Shaping a nanobody against Arabidopsis CRRSP14

A helical glutamate, ringed by hydrogen bond donors and aromatic side chains from the binder, marked the site studied on putative cysteine-rich repeat secretory protein 14 (CRRSP14) of Arabidopsis thaliana. The binder was a nanobody of 124 residues. All structures and outcomes described here were predicted by computation, and none was measured.

Target sequence: LNMNNPYLYHKCSANQGEYKLGSLYKKSLDSGIQQLSKDNEVFRGGFVYMDHTDPNGTLRVYITFQCRGDIYGSHCRSCFATARAELFKRCPRDKAAIIWYDQCFLEFSSISTGGKINYDDNICIDTARARPNAKTHTGDDSVLEFLRLFENLTNIAVTKRNNFVKDVEKPALYAAGEKRFGNKKIYVMVQCTHDLTPRACVECVNHNVRQFQDCYEDKPVGLKKGARVLGRSCNFRFERYPFVNAKTSPNYLKF

Starting nanobody: QVQLQESGGGLVQAGGSLRLSCTTSGFTFSAYAMSWFRQAPGEEREFVGAISWSGENTDYADSVKGRFTISRDNAKNTFYLQMNSLKTEDTAVYYCAADNSYYFWYHSSKYDYWGQGTQVTVSS

Residues were numbered sequentially along each chain, not by an antibody scheme. The nanobody's CDR2 loop gathered around that glutamate, E151, and formed salt bridges with target R148 and R199. Its CDR3 loop laid an aromatic stretch, Y102 to Y106, across the target's helices. This starting design served as the first running best.

The first design combined E56D+Y106F. Binder E56 had paired with target R148, while Y106 had rested against target R199, V202 and E203. The predictions suggested that the pair might render the binder far less potent at binding than the running best. No reliable bound arrangement emerged, and the shorter acid could not be judged apart from the missing hydroxyl.

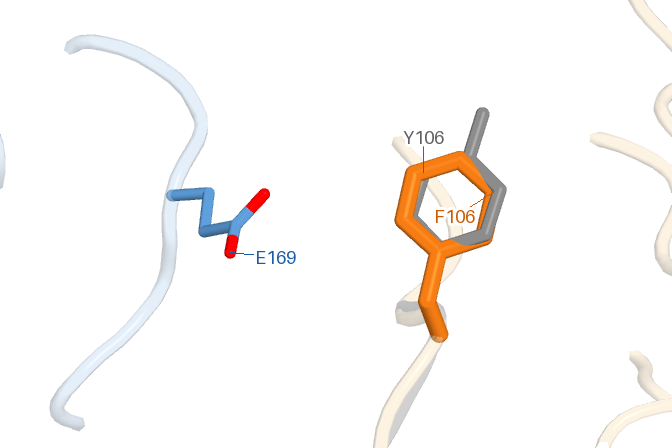
Y106F near target E169, with the old binder laid onto the new pose; close-ups show the old side chain in gray, the new in orange and target residues in blue. In every panel, a dashed line is a polar contact in that particular model; a bond that most other predictions lack is treated as absent in the text.

E56D+D59N altered the binder acids that bridged to target R148 and R199. Its predicted effect on binding was strongly unfavorable, and the starting design stood. The nanobody could not be placed with confidence. Shortening one acid and neutralizing the other plausibly weakened both bridges, but neither mutation was tested alone.

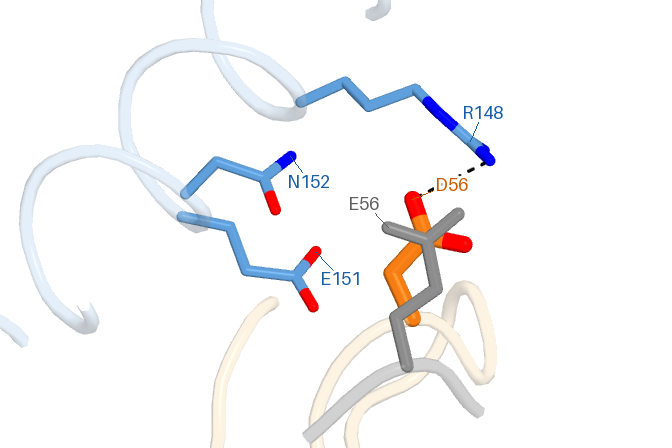
E56D with target R148, E151 and N152.

N100D put an acid at a CDR3 position that had lacked any steady target contact. Our calculations indicated that it was roughly neutral toward complex formation, and it was not kept. D100 formed a salt bridge with target R210, but binder D112 lost its own to that arginine, as did E56 to target R148. Gain and losses may have cancelled.

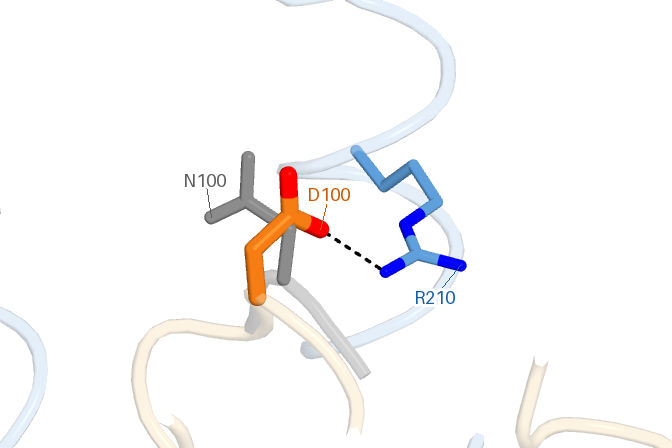
N100D with target R210.

N100R gave the same unengaged position a positive charge. In the modelling it appeared to boost binding, and this design became the running best. R100 only grazed target R210, and the bridge from binder D112 disappeared, so the contacts did not explain the gain.

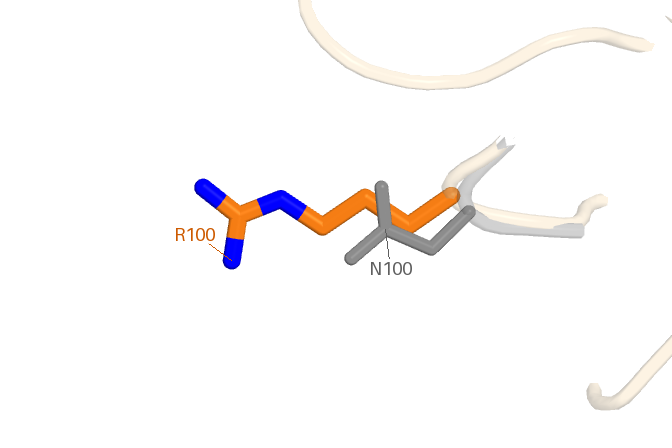
N100R, with no target residue close enough to be drawn.

H107V replaced a CDR3 histidine that hydrogen bonded to target E203 through both backbone and side chain. The binder was predicted to be about as potent as the running best, which stayed unchanged. Valine kept the backbone bond and leaned on E203, which gained a salt bridge from binder K110, while binder W53 lost touch with target L147. The histidine side chain thus seemed dispensable.

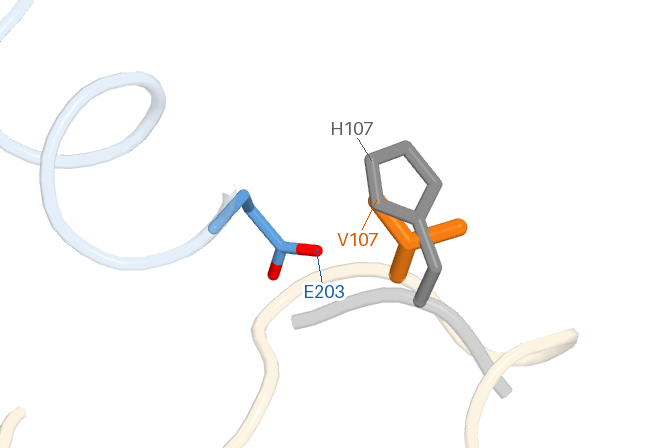
H107V with target E203.

A31Y enlarged a CDR1 alanine that had made no lasting contact with the target. The computed effect on binding was favorable, and A31Y joined N100R in the running best. The tyrosine settled against target L144, probably covering hydrophobic surface that a methyl group could not reach.

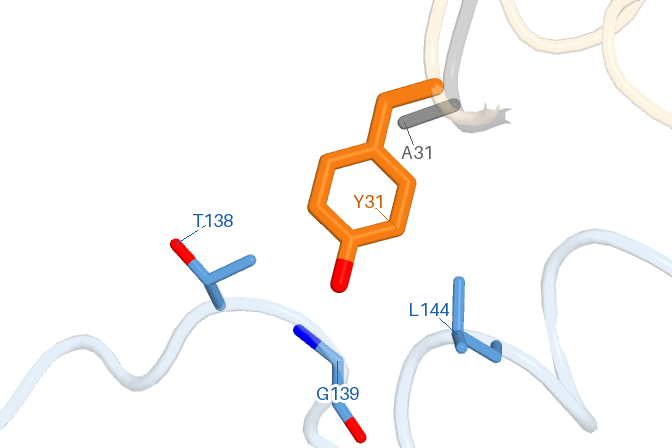
A31Y with target T138, G139 and L144.

Y102S removed a CDR3 ring that lay among target F150, E151, T154, N206 and V209 and hydrogen bonded to T154. Our calculations indicated that it strongly disfavored complex formation, and tyrosine was retained. Serine touched only F150, and the flanking binder residues S101 and Y103 lost their hydrogen bonds to target N206 and N155. New contacts elsewhere did not compensate. The ring likely both filled the space between the helices and braced its loop.

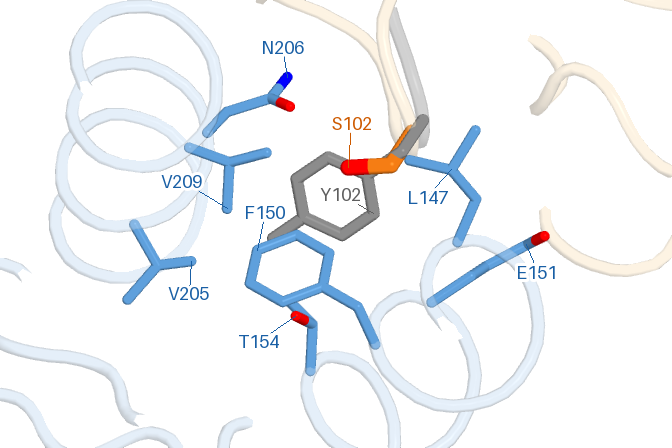
Y102S with target L147, F150, E151, T154, V205, N206 and V209.

D59Y exchanged the CDR2 aspartate paired with target R199 for an aromatic residue. It appeared to compromise modelled binding severely and was dropped. The complex was too uncertain for contacts to be read, although a bulky neutral ring would be expected to substitute poorly for a compact acid facing arginine.

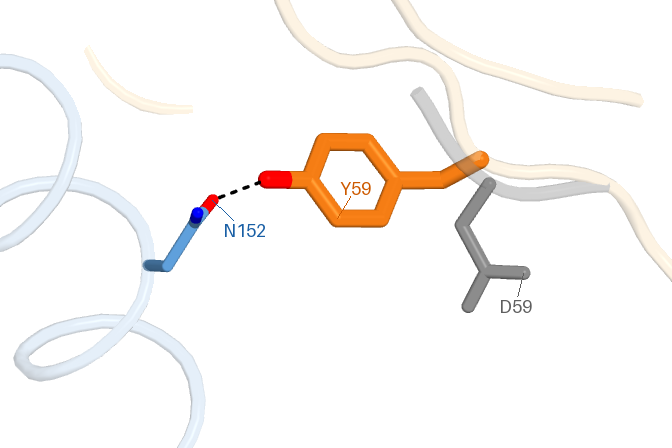
D59Y near target N152, with the old binder laid onto the new pose.

K110H changed a CDR3 lysine that only brushed target Y119, E203 and H207. Predicted potency was about equal to that of the running best, so lysine remained. Histidine hydrogen bonded to E203, and binder N57 to target N155, but binder H107 lost its packing against E203. These small exchanges apparently balanced.

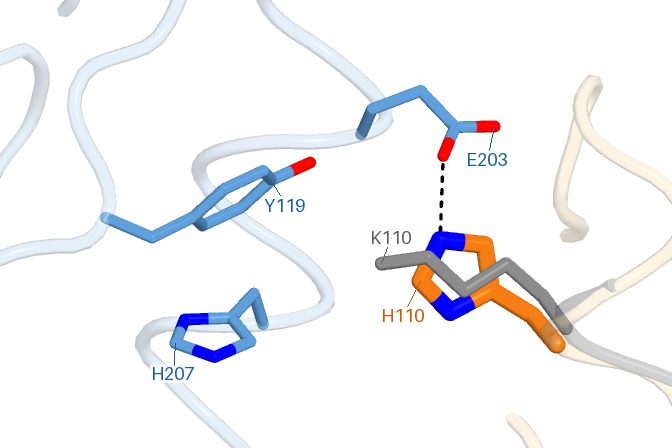
K110H with target Y119, E203 and H207.

K110R replaced the same loosely engaged lysine while keeping its charge. The predicted effect on binding was slightly favorable, and the mutation was carried into the running best. Arginine formed a salt bridge with target E203, hydrogen bonded to target Y119 and H207, and lay against the latter. Its flat guanidinium group probably spanned these partners better than lysine or histidine could.

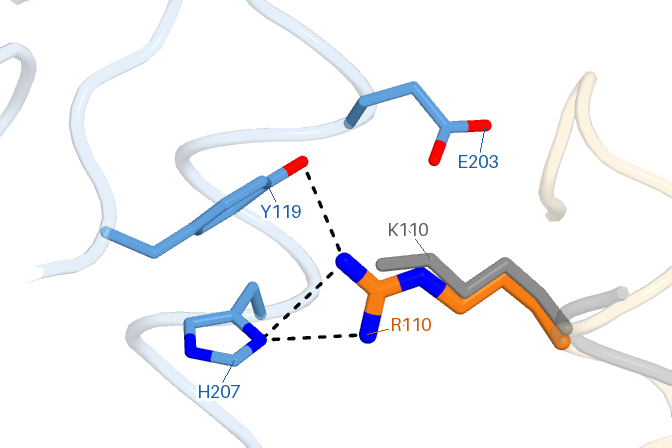
K110R with target Y119, E203 and H207.

W53E substituted an acid for the CDR2 tryptophan that covered target L144, L147 and R148 and hydrogen bonded to target E151. Our calculations indicated that it greatly disfavored complex formation, and it was discarded. No trustworthy pose was found. Glutamate presumably left the leucines uncovered and brought a repelling charge toward E151.

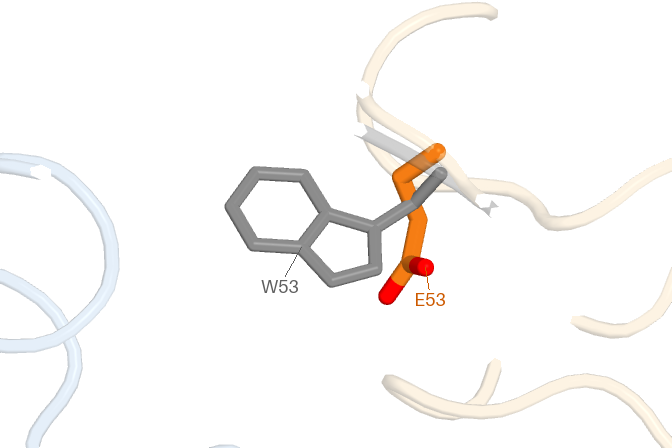
W53E, with the old binder laid onto the new pose and no target residue near enough to draw.

W105L trimmed the CDR3 tryptophan lying across target E203, N206 and H207. By prediction, it appeared to compromise binding, and tryptophan stayed. Leucine still met E203 and N206 but no longer reached H207, which also lost its hydrogen bond from binder R110. A hydrophobic side chain alone seemed insufficient without the breadth of the indole ring.

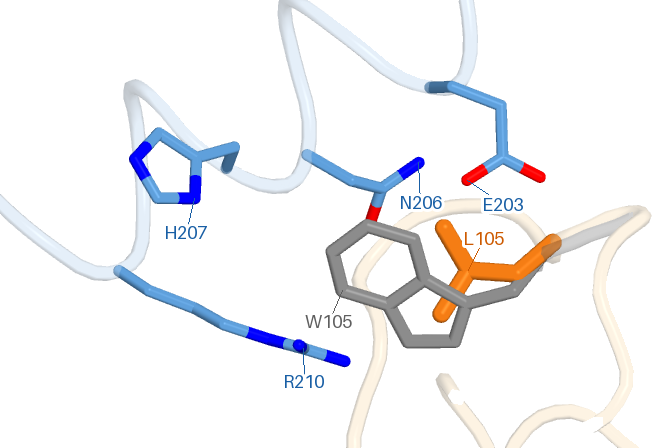
W105L with target E203, N206, H207 and R210.

S101N lengthened a CDR3 serine that hydrogen bonded to target N206. The modelling suggested that it might leave the binder far less potent than the running best, and it was not adopted. With no dependable complex to inspect, the cause remained uncertain. The larger amide may not have fitted where the hydroxyl did.

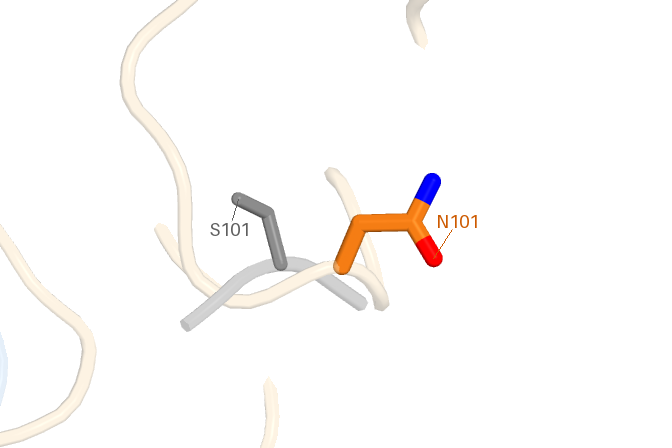
S101N, with the old binder laid onto the new pose and no target residue within drawing range.

Y31I placed a branched aliphatic residue where the binder's tyrosine had met target L144. Its computed effect on binding was slightly unfavorable, so tyrosine was kept. Isoleucine made no steady contact, binder W53 lost its packing against target L144 and L147, and binder Y103 lost its hydrogen bond to target N155. Like alanine, isoleucine probably lacked the necessary reach.

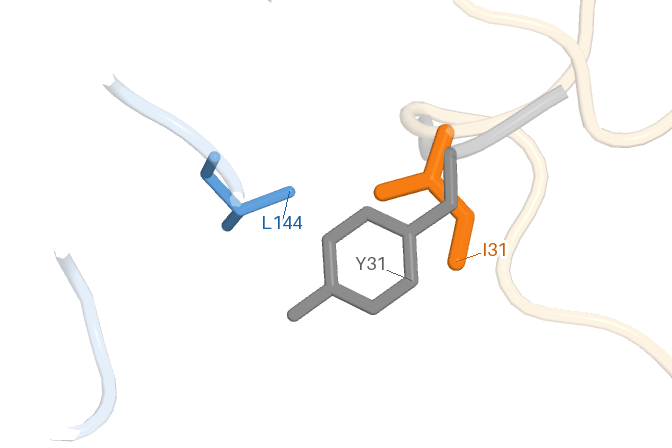
Y31I with target L144.

The best design overall was A31Y+N100R+K110R. It was predicted to bind far better than the starting nanobody, and its interface was modelled with confidence.

Final nanobody: QVQLQESGGGLVQAGGSLRLSCTTSGFTFSYYAMSWFRQAPGEEREFVGAISWSGENTDYADSVKGRFTISRDNAKNTFYLQMNSLKTEDTAVYYCAADRSYYFWYHSSRYDYWGQGTQVTVSS

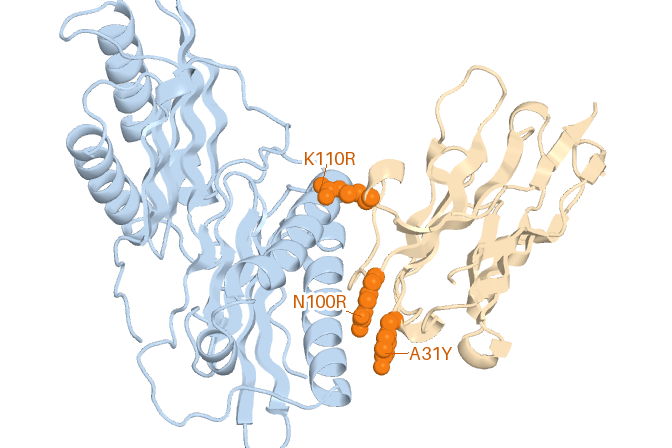
The whole final complex, with the target in pale blue, the binder in pale orange and the side chains that differ from the start as orange spheres.

Taken together, the predictions favored large aromatic side chains against this target's helices: W53 over target L144 and L147, Y102 between target F150 and V209, and W105 reaching target H207. They also favored a small hydrogen bonding residue at binder position 101 and an acid at 59 facing target R199. Binder E56 and Y106 were changed only in double mutants, and the polar S52, S54 and N57 around target E151 were never varied, so their individual importance remained open.

At the edges of the interface, the predictions preferred tyrosine at binder position 31, arginine at 100 for reasons the contacts left unclear, and, slightly, arginine at 110, while 107 tolerated valine. They weighed against shrinking the central aromatics, putting an acid at 53, enlarging S101 to asparagine or trading D59 for a bulky neutral ring.